Antibody Fv variants against a LytTR family regulator from Spirosoma profusum

This site on the LytTR family transcriptional regulator from Spirosoma profusum posed a problem of mixed chemistry. Its helices and loops presented charged, amide and nonpolar side chains, so a binder had to cover greasy surface while compensating polar groups for the water they lost. All structures and outcomes here were predicted by computer, and none came from an experiment.

Target sequence: MKSTPHLKPHIPDGTPQVSWLLAEGNYTHLHFHNGSQYLLAITLCKVCQRYPYLLRLNKQLAVDPTLIVGWQRLAAKQMIVVLERWGNRQTVVVSRRRIREVRQLLRQIKG

Starting Fv: VH: QVQLQESGPGLVKPSETLSLTCTVSGFSVSKSQYHWVRQAPGKGLEWLGVIYDEGDTEYNTPFTSRLTISVDTSKNQFSLKLSSVTAADTAVYYCARVKKGLLGHWGQGTLVTVSS VL: EIVLTQSPDFQSVTPKEKVTITCRASQSLSIHLHWYQQKPDQSPKLLIKHAKFLESGIPSRFSGSGSGTDFTLTINSLEAEDAATYYCQQNVSQPYTFGQGTKLEIK

Here is the predicted structure of the unmutated complex.
């Protein structure tokens, strides 16, 4: 048995800062603060390891926490955040298992 | 409590390979990211590279041709090999473990001197 | 590569005085700038994370501020044990980089 070579994300020269990540199956969409985008054949979990400043919100989304402009705890296991990206606001549900970590970080950064 | 300890020869001859090992206790080496950082005498900190929990590596640009970081899960260790060393590679070498995206656990450091 | 430039390189300070150290980044880091303290003959220690949040066990005389490209570390009433070299660090883009360091000594 031979191991398959690992594919590394290709990031352009000048290494723009990633602002958010969106999962699509085994692919990850990288969105940069400068508006550029890339699609990588690498899972969201693995891409998040490269960008440790991003906050994982759920199975599909990790964001720079500075994009979060609001949040609300609806119940003990029900939390939403409000993202602002490119002038648009979007409500996002936080995965149950991630609520504690997300609340702790947001209290530190926004509180 | 997680502890990291660097080990290896303190003296290496020019053109040879510098080889260091970081022994991890209190945590599995295969379940975190581990970094190497060095500090030349009287100078600042320089990031060398990282090994991820699945064995992938990334190296700082000047070192891509000379540096290898690897892991030995049976000994709970990860290691650094730096080939073709010169006096400019004389430094204290630190291993470090990522905690919540930050270098939160550091070894004590080991001085490696490159001298003929 | 992101360059971090600290100021000053060196400062000799009387105990109980307020100390301010700056870090300027060559591009925006948002809040993702971290501070490490390295005492003589010791490994670096994480001091402040995400520009302004103290790591557990760090005395409250330390504080951090800033975002974007300009960041500040403040020691409000310097203690003798604060004699160390301080480094800012970014984890936004590889290669991860440190500032050149600011060495504080006690007069």
């Amino acid at each position: 048995m031979k191991s398959t070579p690992h594919l590394k994300p290709h990031i352009p020269d000048g290494t723009p800062q990633v602002s958010w990540l969106l999962a699509e199956g085994n692919y990850t969409h990288l969105h940069f603060h400068n508006g550029s985008q890339y699609l990588l054949a690498i899972t969201l979990c693995k891409v998040c390891q490269r960008y440790p400043y991003l906050l994982r919100l759920n199975k599909q989304l990790a964001v720079d926490p500075t994009l979060i402009v609001g949040w609300q705890r609806l119940a003990a296991k029900q939390m939403i955040v409000v993202l602002e990206r490119w002038g648009n606001r979007q409500t996002v549900v936080v995965s149950r298992r991630r609520i504690r970590e997300v609340r702790q970080l947001l209290r530190q950064i926004k509180g | 409590q997680v502890q990291l300890q660097e080990s290896g020869p303190g003296l290496v001859k020019p053109s040879e390979t510098l080889s260091l090992t970081c022994t991890v206790s209190g945590f599995s080496v295969s379940k975190s990211q581990y970094h190497w950082v060095r500090q030349a005498p009287g100078k600042g900190l320089e990031w060398l590279g990282v090994i991820y929990d699945e064995g992938d590596t990334e190296y700082n640009t000047p070192f891509t041709s000379r540096l290898t970081i690897s892991v030995d899960t049976s000994k709970n260790q990860f290691s650094l090999k730096l080939s073709s060393v010169t006096a400019a590679d004389t430094a204290v070498y630190y291993c470090a473990r990522v905690k919540k995206g930050l270098l939160g656990h550091w070894g004590q450091g080991t001085l490696v001197t490159v001298s003929s | 590569e992101i360059v971090l430039t600290q100021s000053p390189d060196f400062q000799s300070v009387t105990p109980k005085e307020k100390v301010t150290i700056t870090c300027r980044a060559s591009q925006s880091l948002s809040i993702h700038l971290h501070w490490y303290q390295q005492k003589p003959d010791q490994s670096p220690k994480l001091l402040i994370k995400h520009a302004k949040f103290l790591e557990s066990g760090i005395p409250s005389r330390f504080s951090g501020s800033g975002s974007g490209t300009d960041f500040t570390l403040t020691i409000n009433s310097l203690e003798a044990e604060d004699a160390a070299t301080y480094y800012c660090q970014q984890n936004v883009s590889q290669p991860y980089t440190f500032g050149q360091g600011t060495k504080l000594e006690i007069k």

Numbering runs sequentially along each chain, and antibody residues are marked heavy or light. Each variant was made from the current lead, initially the starting Fv, and compared with it.

Light H32F was predicted to be deleterious. In CDR-L1, the histidine had rested against target Y53, D64 and P65 and hydrogen-bonded to D64. Phenylalanine cannot form that bond, a plausible cause, although the variant could not be placed reliably on the target.

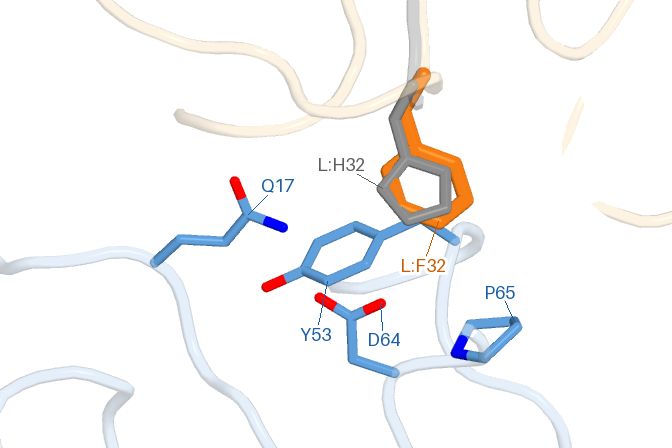
Light H32F near target Q17, Y53, D64 and P65, with the old side chain gray, the new one orange and target residues blue. These views use one predicted model apiece and draw its polar contacts as dashes; a bond that most other predictions lack is treated as absent in the text.

Heavy D53T was expected to give a far stronger binder and became the current lead. The CDR-H2 aspartate had hydrogen-bonded to target Q49, on a helix. Threonine did too, while adding a backbone hydrogen bond and close packing with that glutamine, so a small, neutral hydroxyl side chain may have suited the amide better. Elsewhere, the salt bridge to target R50 passed from heavy E58 to heavy E54, and light-chain contacts with target P65 and I109 were lost.

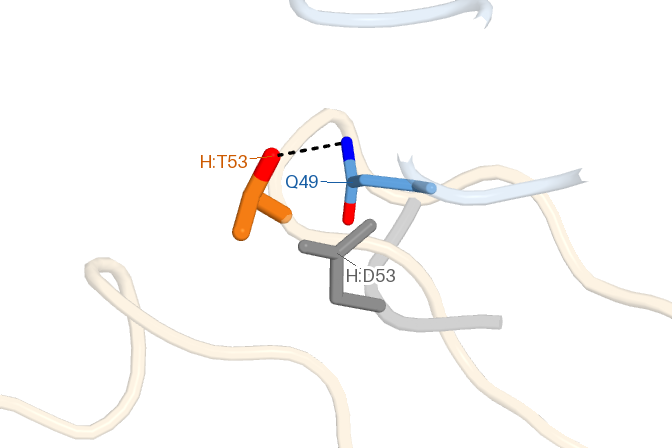
Heavy D53T beside target Q49.

The calculation disfavored heavy E54R. Glutamate had lain against target K46, hydrogen-bonded to Q49 and paired with R50, whereas arginine only grazed target C45. Neighboring heavy Y52 and T53 also lost contacts. A positive charge was probably repelled by this basic helix.

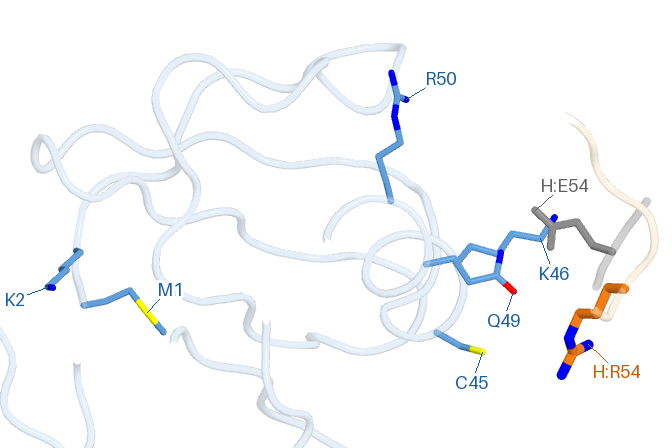
Heavy E54R with target C45, K46, Q49 and R50.

Light S28L was predicted to be neutral and was not kept. Both residues hydrogen-bonded to target Q17 through the CDR-L1 backbone, which presumably made the side chain matter little.

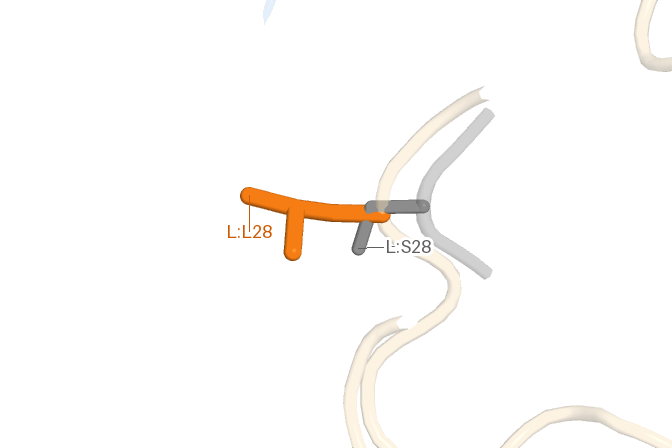
Light S28L, with no target residue near enough to draw.

Heavy E58T was computed to be unfavorable. This CDR-H2 glutamate had no persistent target contact in the current lead, and threonine merely brushed target R50. The contacts did not explain the result, though longer-range attraction to the basic patch may have been lost.

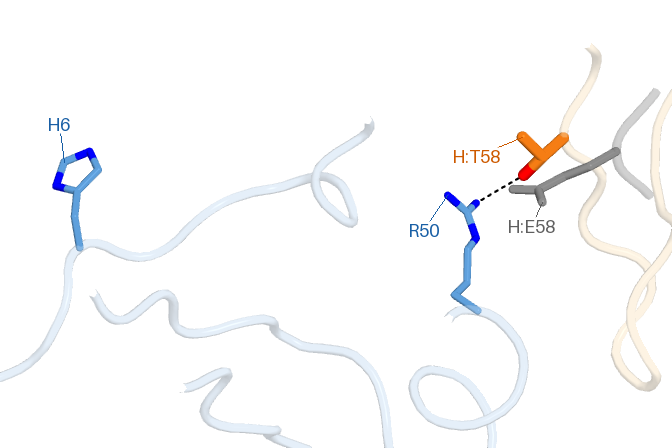
Heavy E58T with target H6 and R50.

Heavy Y52E/G55M was expected to be a much weaker binder. The tyrosine had lain across target Q49 and R50, while the glycine had made no lasting contact, and the variant's binding geometry was uncertain. Either losing the ring or crowding CDR-H2 with methionine could have been responsible.

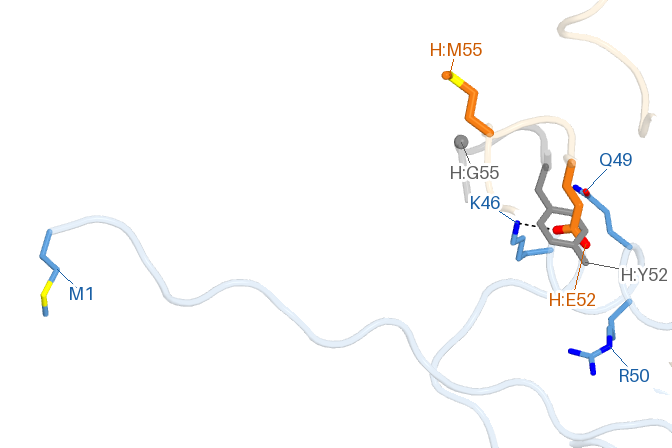
Heavy Y52E/G55M near target K46, Q49 and R50.

Light H32Y/N91L was favored by the calculation, and both edits were carried forward. Tyrosine preserved the histidine's hydrogen bond to target D64 and extended its packing from target Y53 to D64 and P65. In CDR-L3, the asparagine had pressed against target P52, whereas leucine only skimmed P52 and Y53. Light I31 also regained target I109. A larger ring that still donated a hydrogen bond offered one explanation, but neither edit was tried alone.

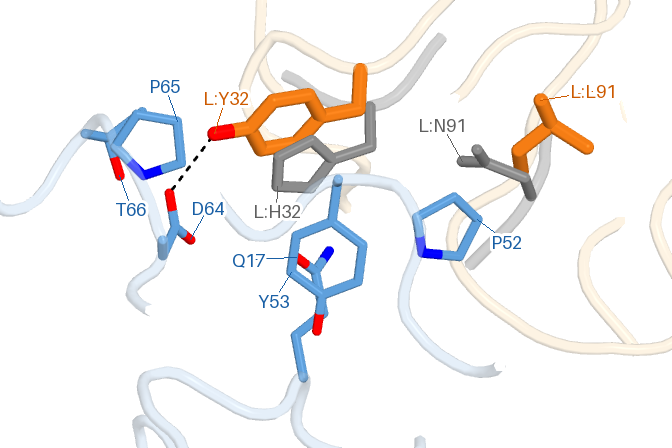
Light H32Y/N91L among target P52, Y53, D64 and P65.

Heavy V98L was predicted to be beneficial and joined the current lead. The CDR-H3 valine had lacked a stable contact, but leucine, one carbon longer, reached target P52. Light L91 now settled against that proline too, and light K49 met target Q108. Fuller burial of the nonpolar proline ring was the likely advantage.

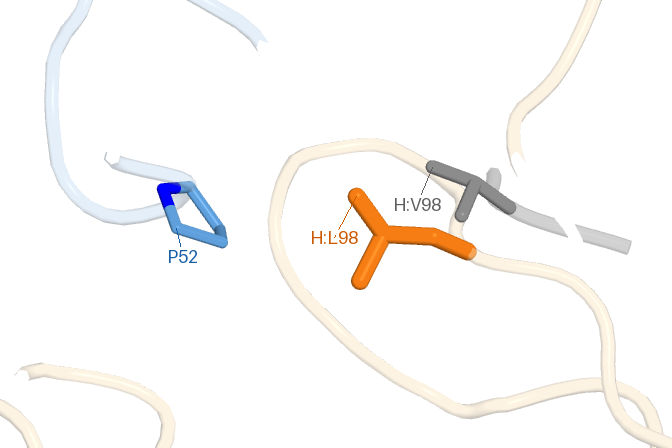
Heavy V98L beside target P52.

The calculation strongly disfavored light Y32H/V92K. Histidine retained the hydrogen bond to target D64 but no longer packed against it. Lysine kept the valine's contacts with target Q17 and Y53 and added a hydrogen bond to Q17, while light L91 and K49 lost their packing with target P52 and Q108, respectively. The smaller ring and a partly buried charge may both have contributed.

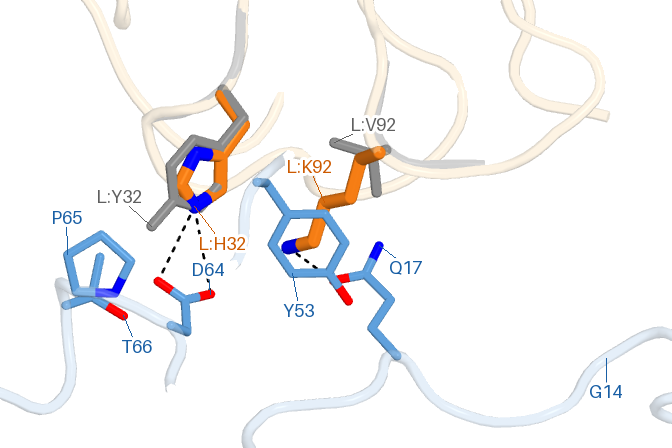
Light Y32H/V92K with target Q17, Y53, D64 and P65.

Heavy E54G/E58W was predicted to be harmful. Glycine gave up the glutamate's contact with target K46 and its hydrogen bond to Q49, and heavy T53 stopped packing against that glutamine. Tryptophan exchanged glancing contacts with target K8 and R50 for equally faint ones with D13 and R50. Removing two acids near basic residues probably mattered, but the edits could not be separated.

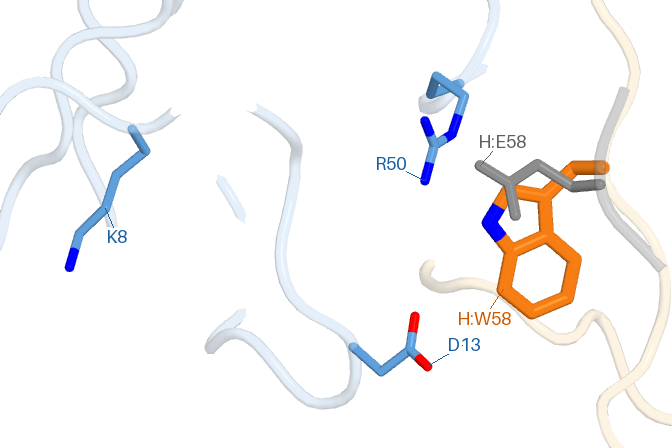
Heavy E58W with target K8, D13 and R50.

Heavy T53D/light V92L was expected to be a weaker binder. Aspartate kept the hydrogen bonding to target Q49 but lost the threonine's packing, consistent with the earlier single edit there. Leucine touched target Q17 and Y53 as valine had, while light L91 slipped from target P52. The light edit's own effect remained unclear.

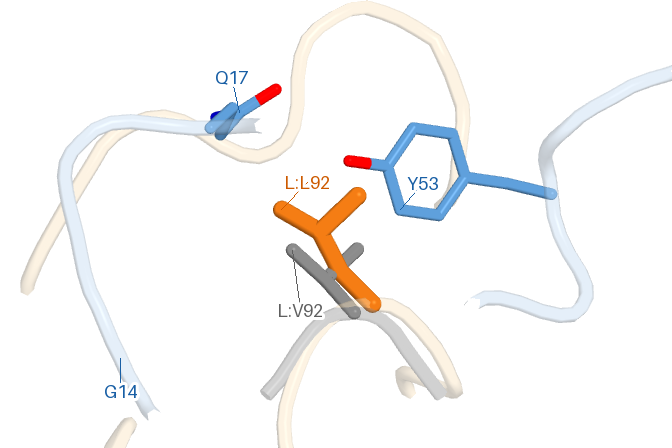
Light V92L near target G14, Q17 and Y53.

Heavy E58D was predicted to be harmless but no improvement, so the current lead stood. Aspartate formed a salt bridge with target R50, where glutamate had only grazed K8 and R50, and light K49 lost target Q108. Set beside the threonine result, this suggested that charge mattered more than length here.

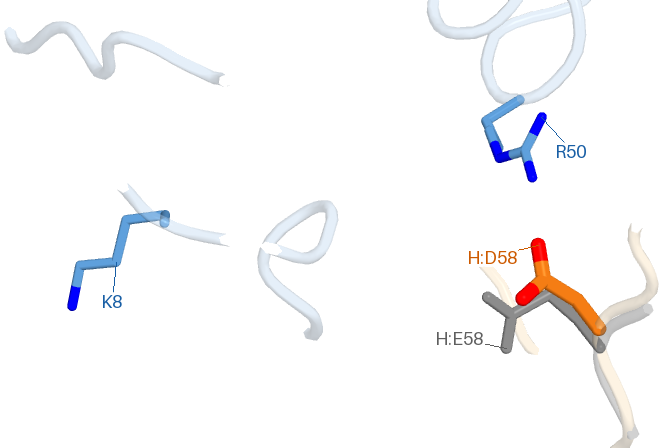
Heavy E58D with target K8 and R50.

Light Q94E was computed to be highly unfavorable. The CDR-L3 glutamine had sat just within reach of target D13, and no dependable arrangement emerged for the variant. Because the two side chains are nearly the same shape, repulsion from that aspartate was a reasonable inference.

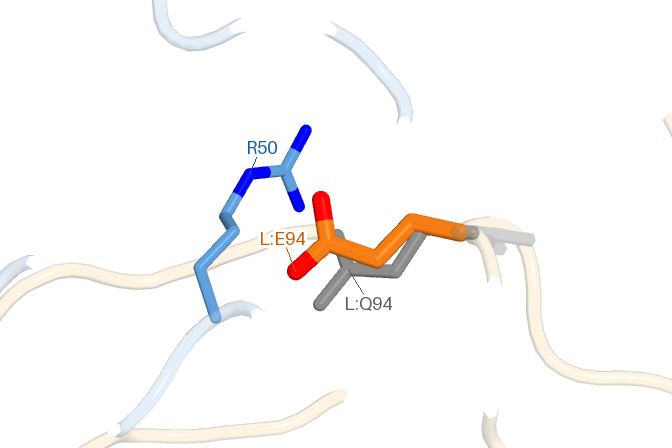
Light Q94E, overlaid on the current lead's pose, with target R50.

Heavy E54D/light I31F was disfavored by the calculation. The shorter acid stayed against target K46 and formed a salt bridge with it, but lost the hydrogen bond to target Q49. Phenylalanine covered target T66 and I109 just as isoleucine had. Reduced reach at one position or extra bulk at the other could have accounted for the result.

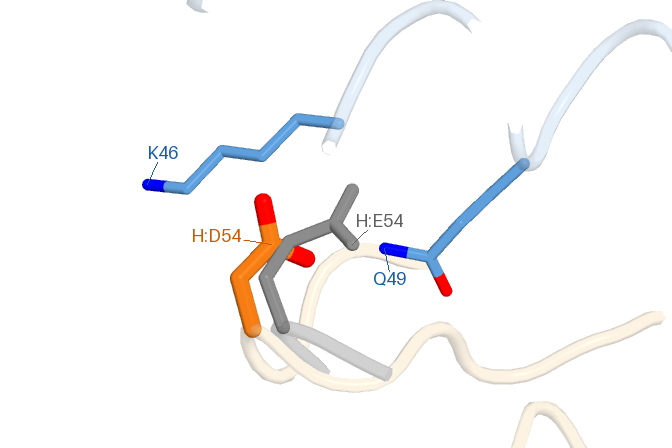
Heavy E54D beside target K46 and Q49.

Light F53V/Y96F was predicted to be helpful, and both edits were kept. In CDR-L2, valine held the phenylalanine's contact with target Q108 but not I109. In CDR-L3, the new phenylalanine stayed on target P52 without the tyrosine's hydrogen bond to the backbone of target R50. Light K49 also left target Q108. With contacts only lost, the reason for the gain was not evident, nor was either edit's share.

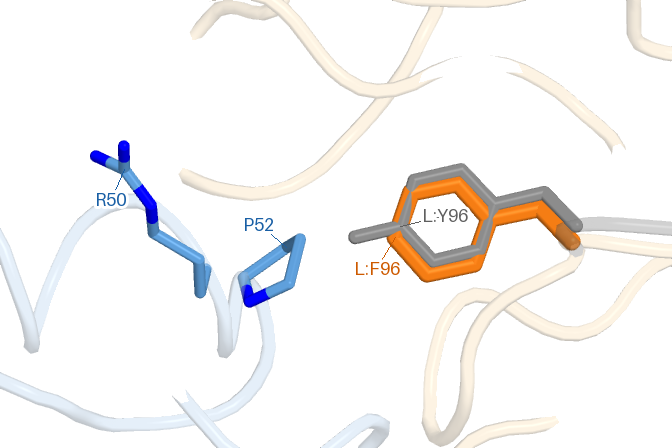
Light Y96F with target R50 and P52.

The best design overall carried heavy D53T/V98L and light H32Y/F53V/N91L/Y96F. It was expected to be a far stronger binder than the start, and its interface was modelled with confidence.

Final Fv: VH: QVQLQESGPGLVKPSETLSLTCTVSGFSVSKSQYHWVRQAPGKGLEWLGVIYTEGDTEYNTPFTSRLTISVDTSKNQFSLKLSSVTAADTAVYYCARLKKGLLGHWGQGTLVTVSS VL: EIVLTQSPDFQSVTPKEKVTITCRASQSLSIYLHWYQQKPDQSPKLLIKHAKVLESGIPSRFSGSGSGTDFTLTINSLEAEDAATYYCQQLVSQPFTFGQGTKLEIK

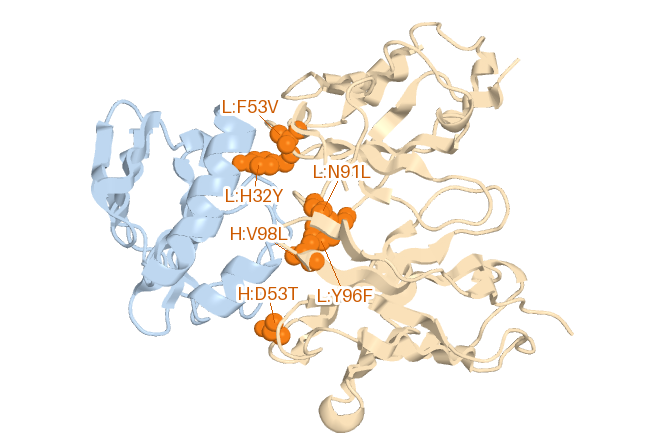
The whole final complex, with the target pale blue, the binder pale orange and side chains that differ from the start as orange spheres.

Against the target helix bearing K46, Q49 and R50, the predictions favored a CDR-H2 with tyrosine at heavy 52, threonine at heavy 53, glutamate at heavy 54 and either acid at heavy 58. Around target P52 they favored nonpolar cover, most clearly leucine at heavy 98, accompanied by light L91 and F96. Near target Y53 and D64 they preferred a ring able to donate a hydrogen bond at light 32, tyrosine in the best design, with valine retained at light 92. Light I31 and V53 supplied aliphatic contacts with target I109 and Q108, respectively.

The predictions argued against removing or reversing negative charge at heavy 54 and 58, dropping the hydrogen-bond donor at light 32, and placing an acid at heavy 53 or at light 94, beside target D13. An added hydrogen bond or salt bridge did not in itself make a variant favored.